A surface that mixes greasy and charged side chains asks two things of a binder: cover the nonpolar atoms closely, and avoid cutting the charges off from water without offering them a partner. The site studied here, on a tetratricopeptide repeat-containing protein from Gammaproteobacteria, posed that problem with helices bearing leucine, alanine and tyrosine beside lysine, arginine and an acidic loop. The binder was a 66-residue minibinder. All structures and binding effects described here came from a predictive model, and none was measured at the bench.

Target sequence: MATSKRVLGTEHPNTLANLNNLAGLYQAQGRYGEAEPLYQSILASRERVLGAEHPDTLLSLNNLAGLYYTQDRYSEAEPLFQRALAVSKRVLGDEHPYTIASLSGLAELYRKQEL

Starting binder sequence: SLTRKERWAKAFEEIKKKVEKNGTEKDMYRKYADYNDTVPEDEKQEAGAFFADRIIKFLEERRAAQ

A model of the two together, with the target as the first chain:
Amino acid sequence: MATSKRVLGTEHPNTLANLNNLAGLYQAQGRYGEAEPLYQSILASRERVLGAEHPDTLLSLNNLAGLYYTQDRYSEAEPLFQRALAVSKRVLGDEHPYTIASLSGLAELYRKQEL
Amino acid sequence: SLTRKERWAKAFEEIKKKVEKNGTEKDMYRKYADYNDTVPEDEKQEAGAFFADRIIKFLEERRAAQ
Repeated sequence: MATSKRVLGTEHPNTLANLNNLAGLYQAQGRYGEAEPLYQSILASRERVLGAEHPDTLLSLNNLAGLYYTQDRYSEAEPLFQRALAVSKRVLGDEHPYTIASLSGLAELYRKQEL
Repeated sequence: SLTRKERWAKAFEEIKKKVEKNGTEKDMYRKYADYNDTVPEDEKQEAGAFFADRIIKFLEERRAAQ
């Protein structure tokens, strides 16, 4: 079977960008239940279409982790921040905003998380 | 400037020393977060890059030594 890269409508880059903007709007309005499925879908689509190390995929990791963190869902946020930090540092470098955002997110998560 | 990097290096070494003595990997991040609150806003981006590199290297080296 041919392995051609077929982009479904909801996985088109323009569609994903629009969905990301909508998720960000919901999050800014405190509508976390509406933002979450959008961020999850965007992350899954970008991982499949762009790959795990693409900057847009890393942005989606940080966005979803941040949404979980804001809701005190630390066990769900932690692995996403850890993955985003490790990959962003390796691929984008220490000075890239995504690397620093992941570091800060993870550091704040651990400070607020007490076991 | 040289002064800000000297402050960050001193802070990193103090955090590292405490974590080496009695700390976990999570304590490394917690102590960084506490220190970062004291960093002026106009320094946070550069300080973040400084600490990101050093924290990750320290933790990788610590894991490899186990």

In the starting complex, the binder's second helix lay along the target's L103, L106, A107, Y110 and R111. Its third helix reached the target's L85, K89 and I100, along with the loop residues D94 and E95. Each variant was made from, and compared with, the best design so far, called the parent.

The first variant combined D34Y and Q45W. In the parent, D34 formed a salt bridge with the target's R111, and Q45 rested against the target's I100. The pair was predicted to diminish binding. Y34 leaned on R111 and hydrogen-bonded to the target's E114, while W45 stayed on I100. Trading a charge pair for a neutral ring may have been costly, or the tryptophan may have fitted poorly, but the two effects could not be separated.

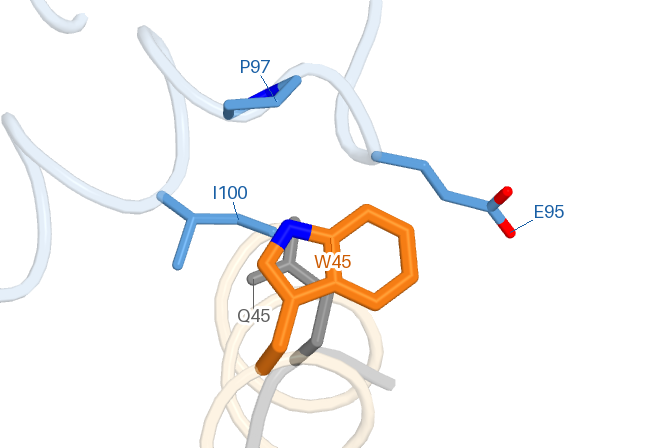
Q45W near the target's E95, P97 and I100, with the old side chain in gray, the new one in orange and target residues in blue. The close-ups each come from a single predicted structure, whose polar contacts are dashed; the text follows the consensus of the predictions, so the two can differ.

R30L replaced a binder arginine that lay against the target's Y110 and R111 and donated a hydrogen bond to the Y110 backbone. The result was a large predicted loss. The model could no longer place the binder with confidence, leaving no reliable contacts to inspect. Leucine could not make that hydrogen bond, but its shape might equally have been the trouble.

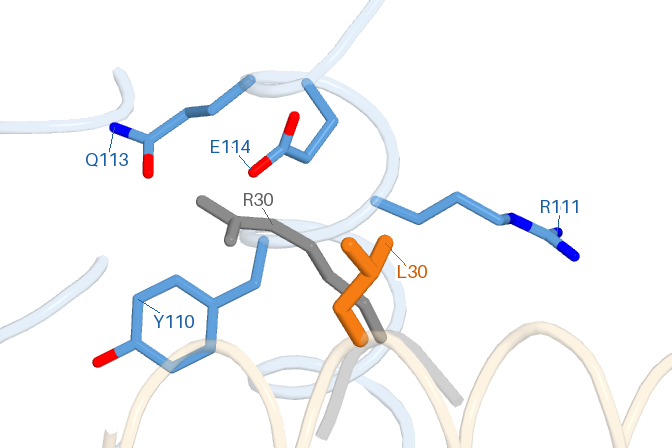
R30L beside the target's Y110, R111, Q113 and E114.

On the third helix, A49L enlarged an alanine that touched the target's E95. This variant was strongly disfavored by the calculation. L49 kept the E95 contact and also reached the target's I100, so an added nonpolar contact was no guarantee of improvement. The larger side chain may have crowded the loop or screened the glutamate from water.

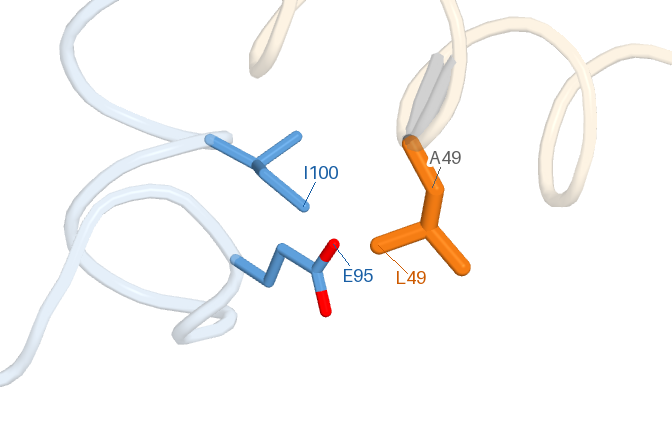
A49L near the target's E95 and I100, with the old binder laid onto the new pose.

A33E changed an alanine that nestled against the target's A107 and R111, with a backbone hydrogen bond to R111. The variant was predicted to bind much more weakly. E33 formed a salt bridge with R111 but also pressed against the target's like-charged E108. Elsewhere, the binder's D37 moved away from E108 and its A49 met the target's D94. A large, charged group probably cost more in this close space than the salt bridge returned.

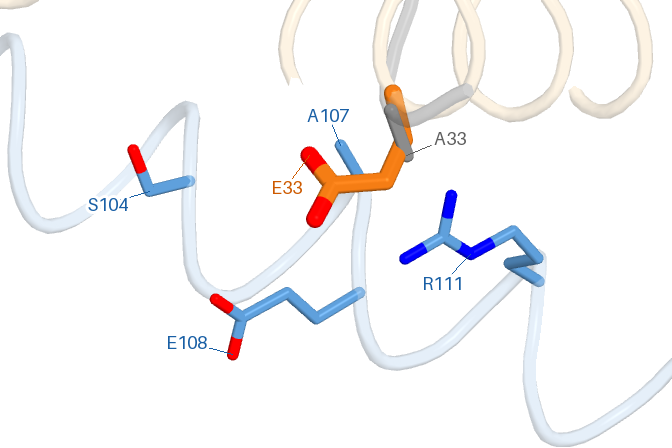
A33E among the target's S104, A107, E108 and R111.

K26Y and A52Y put a tyrosine on each contacting helix. K26 had lain against the target's Y110, while A52 only grazed the target's L103. Together they brought a large predicted loss, and no dependable binding arrangement emerged. Either ring might have been too bulky for its surroundings, and the blame could not be assigned.

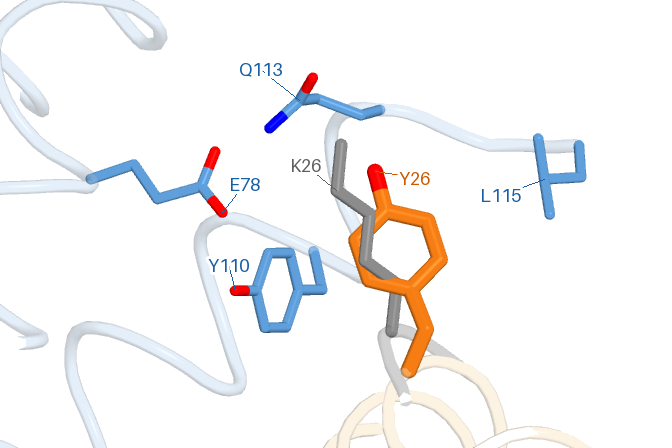
K26Y near the target's E78, Y110, Q113 and L115.

Q45M exchanged the glutamine resting on the target's I100 for a nonpolar side chain of similar length. Predicted binding was essentially unchanged. M45 only brushed I100, which suggested that neither the glutamine's amide nor snug contact at this spot contributed much.

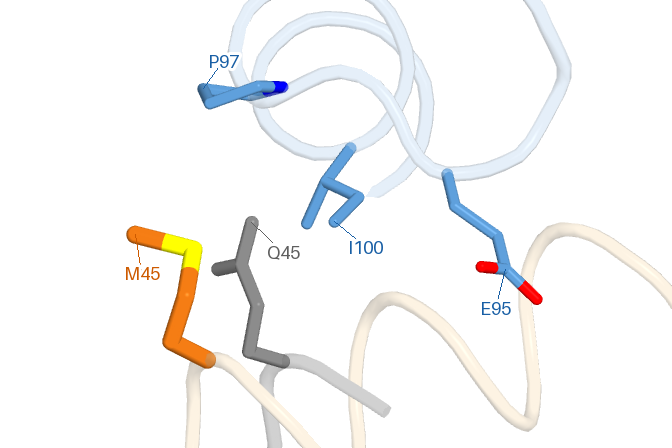
Q45M beside the target's E95, P97 and I100.

F51Y and I56K came as a pair. The binder's F51 had made only glancing contact with the target's L103, whereas I56 sat against the target's L85 and K89. The calculation disfavored the combination. Y51 had no consistent target contact, and K56 kept K89 but lost L85. The binder's K26 gained a salt bridge to E78, its Q45 a hydrogen bond to the E95 backbone and its A49 a contact with D94, while its D53 stopped resting on D94. These additions evidently did not compensate. Replacing a nonpolar contact with a lysine beside another lysine was a plausible cause, although F51Y may have shared in the loss.

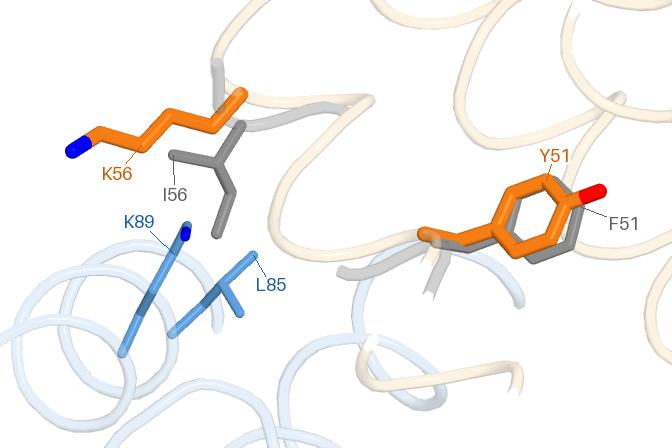
I56K and F51Y, shown with the target's L85 and K89.

R30I returned to the arginine that lay on the target's Y110 and R111 and hydrogen-bonded to the Y110 backbone. This change was predicted to boost binding, and the variant became the parent. I30 kept both neighbors and added the target's E114. On the third helix, the binder's I56 gained contacts with D94 and L103 and its D53 came near the like-charged E95, while its Y32 on the second helix lost A107. The arginine's hydrogen bond was therefore dispensable. Removing a positive charge beside R111 may have helped, but leucine had done that too. The difference probably lay in shape, since isoleucine branches closer to the backbone and may have suited the space where its isomer did not.

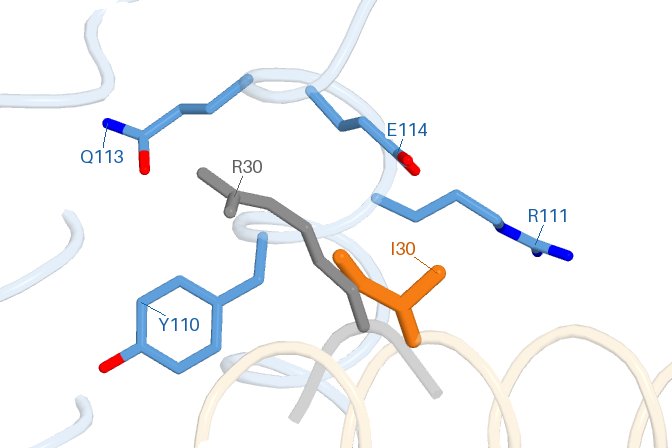
R30I beside the target's Y110, R111, Q113 and E114.

The new parent received Y29L and I55F. The binder's Y29 spanned the target's L103, L106, A107 and Y110, and its I55 sat on L103. The variant was predicted to bind far more weakly. L29 touched the same residues as the tyrosine, but F55 barely reached L103 and the binder's I56 lost that leucine, although Y32 regained A107. Looser coverage of L103 could have explained the result. So could the smaller side chain at 29, because touching the same neighbors need not mean filling the same volume.

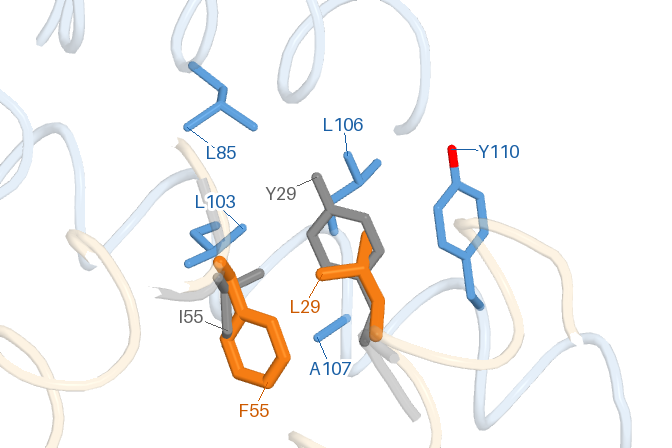
Y29L and I55F with the target's L85, L103, L106, A107 and Y110.

A49F and A52F replaced neighboring alanines on one face of the third helix. A49 touched the target's E95, and A52 lightly brushed D94, I100 and L103. The calculation strongly disfavored this pair and gave no trustworthy placement of the binder. Taken with A49L and the variant containing A52Y, this suggested that the face had little room for bulk, though neither phenylalanine was tested alone.

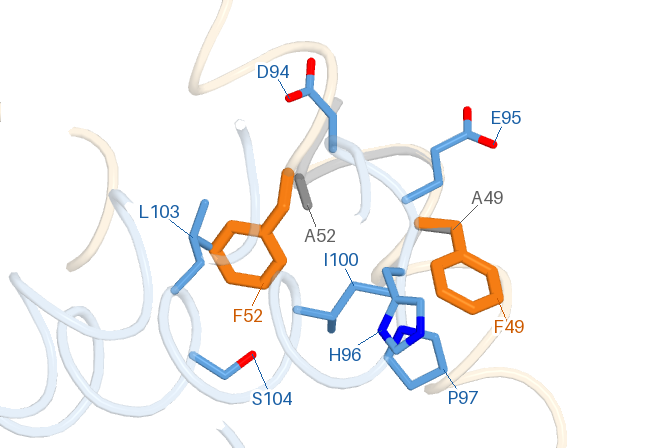
A52F and A49F near the target's D94, E95, I100 and L103, with the variant laid onto the earlier design's pose.

K26L altered the lysine lying against the target's Y110, this time with no accompanying change. It produced a large predicted loss, and the binder's position became uncertain. Lysine can lay its flexible carbon chain on an aromatic ring while leaving its charged tip in water. Leucine, like the tyrosine tried earlier, lacked that combination, which may have mattered here.

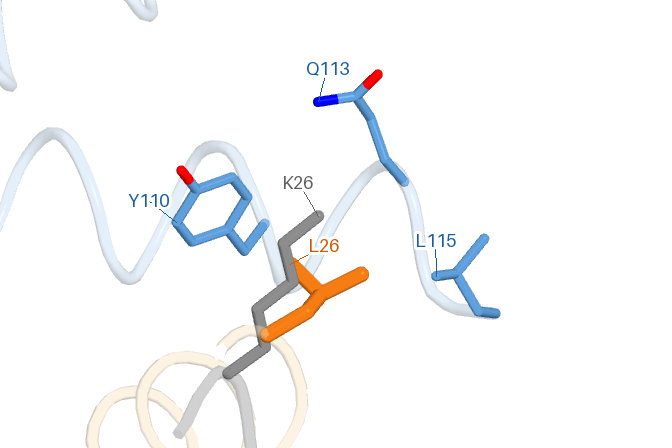
K26L near the target's Y110, Q113 and L115.

D42E and A52S made two modest changes to the third helix. D42 had no lasting contact with the target, and A52 skimmed the target's D94, I100 and L103. The outcome was a predicted gain, and both changes were carried into the new parent. E42 still had no steady partner on the target, while S52 hydrogen-bonded to the backbone of D94. Loop backbones often have polar groups available, and serine can reach one while adding very little volume. That bond was the likelier explanation, but glutamate generally suits helices better than aspartate, so D42E could also have contributed.

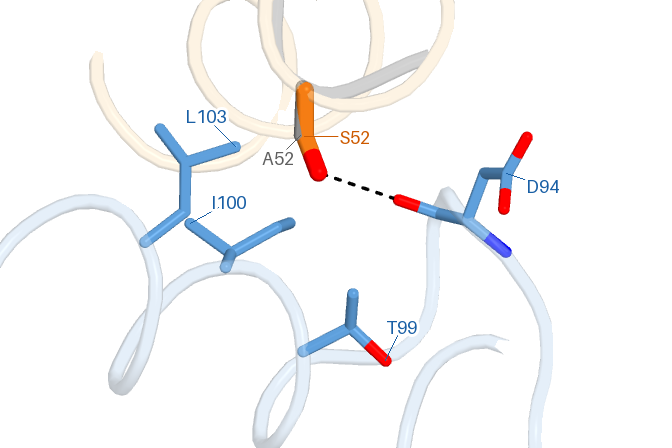
A52S near the target's D94, T99, I100 and L103.

A33L and D37Q both faced the target's R111. A33 sat against it and A107, with a backbone hydrogen bond to the arginine, while D37 formed a salt bridge with R111 close to the like-charged E108. The pair was predicted to diminish binding sharply. With no confident arrangement to examine, the cause remained uncertain. Leucine may have crowded position 33, and glutamine would have given up the attraction to R111 along with any repulsion from E108.

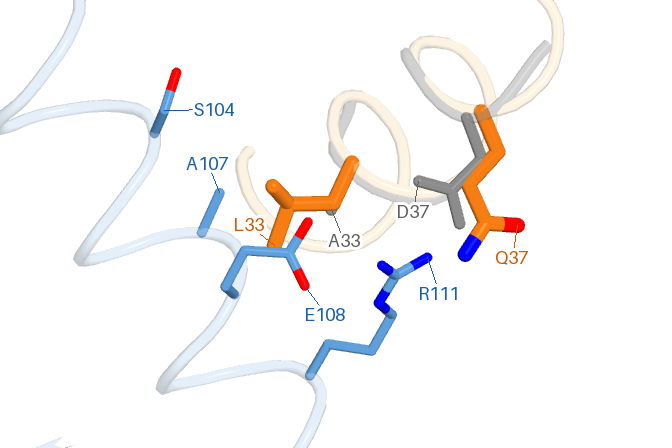
A33L and D37Q near the target's S104, A107, E108 and R111, with the variant laid onto the earlier design's pose.

K31L changed a second-helix lysine that had no regular contact with the target. The variant was predicted to bind more weakly. L31 made no steady contact either, so the interface did not explain the result. An effect on the binder's own structure or charge was possible.

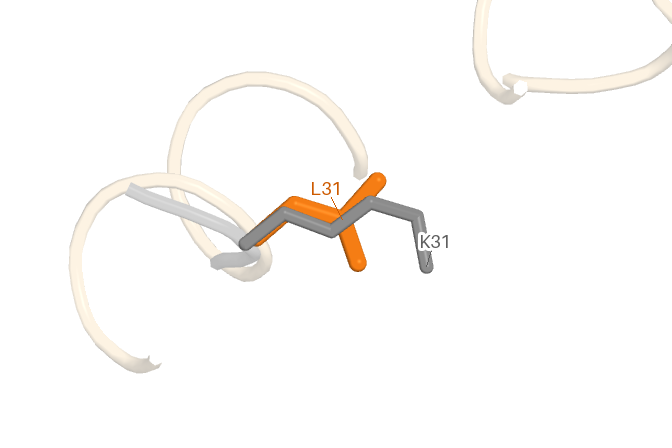
K31L, with no target residue close enough to be drawn.

D34T was paired with N36A. The binder's D34 held a salt bridge to the target's R111, while N36 had no consistent target partner. A large predicted loss followed. T34 only grazed R111, A36 remained out of steady contact, and the binder's Y29 lost its contact with the target's L106. The missing salt bridge was one possible cause, and a subtle shift within the binder from N36A was another.

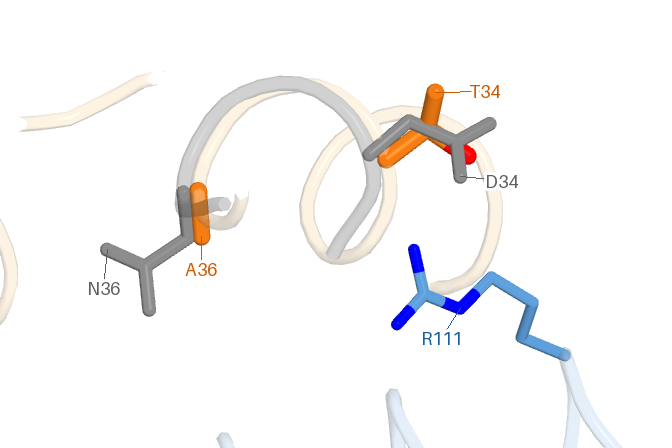
D34T and N36A, shown with the target's R111.

D34T then appeared with D53S, again replacing the aspartate paired with the target's R111. D53 had lain against the target's D94 and E95, both of like charge. This time the calculation was about neutral, and the parent was retained. T34 again barely met R111, and S53 touched only E95. Either the salt bridge mattered little, which would implicate N36A in the previous loss, or relieving repulsion at the acidic loop offset its removal.

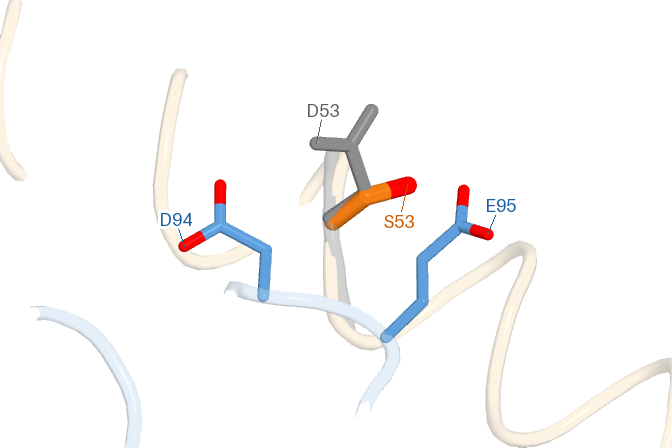
D53S beside the target's D94 and E95.

Y32F and A33V changed adjacent binder residues. Y32 rested on the target's L103, and A33 on A107 and R111 with its backbone hydrogen bond to R111. The variant was predicted to bind much more weakly. F32 kept L103, while V33 kept both neighbors, added the target's E108 and no longer showed the hydrogen bond. Loss of the tyrosine hydroxyl could not be ruled out, but every variant that enlarged position 33 had been strongly disfavored, pointing to a shortage of space.

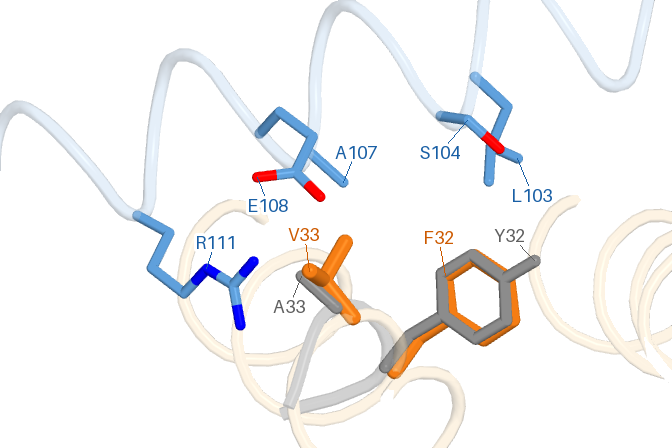
A33V and Y32F with the target's L103, S104, A107, E108 and R111.

The best design overall carried R30I, D42E and A52S. It was predicted to bind far more tightly than the starting design, and its interface was modelled with confidence.

Final binder sequence: SLTRKERWAKAFEEIKKKVEKNGTEKDMYIKYADYNDTVPEEEKQEAGAFFSDRIIKFLEERRAAQ

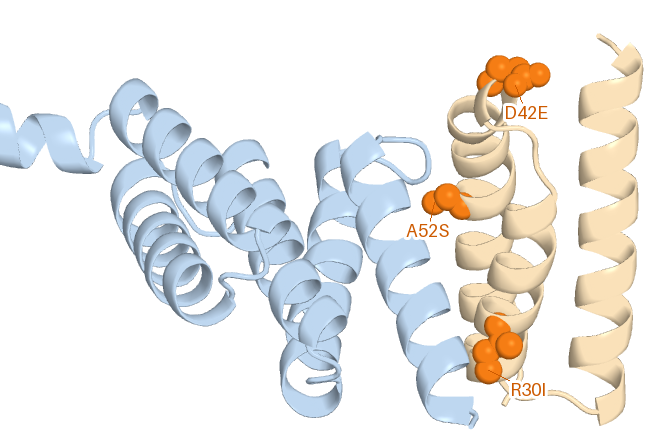
The whole final complex, with the target in pale blue, the binder in pale orange and the side chains that differ from the start as orange spheres.

For this target, the predictions favored close nonpolar coverage of the stretch from L103 to Y110. The binder supplied it with Y29 across the middle and Y32, I55 and I56 around L103, although these were changed only in pairs and their individual importance stayed uncertain. Beside the target's Y110, the evidence was more direct: lysine was favored at binder position 26 and isoleucine at 30, with leucine strongly disfavored at both.

Where the binder came close to the target, the predictions favored small side chains: alanine at 33 against A107 and R111, alanine at 49 against E95, and serine at 52 within reach of the D94 backbone. Around the edge, the best design paired its D34 and D37 with the target's R111 and its E60 with K89, though none of these salt bridges was shown to be essential. It also retained like-charge neighbors, with D37 near the target's E108, D53 near the acidic loop and R63 near K89. Position 45 tolerated methionine. The calculations argued for avoiding bulk at 33, 49 and 52, for caution with a positive charge at 56, and against assuming that residues outside the interface, such as the binder's K31, could be changed freely.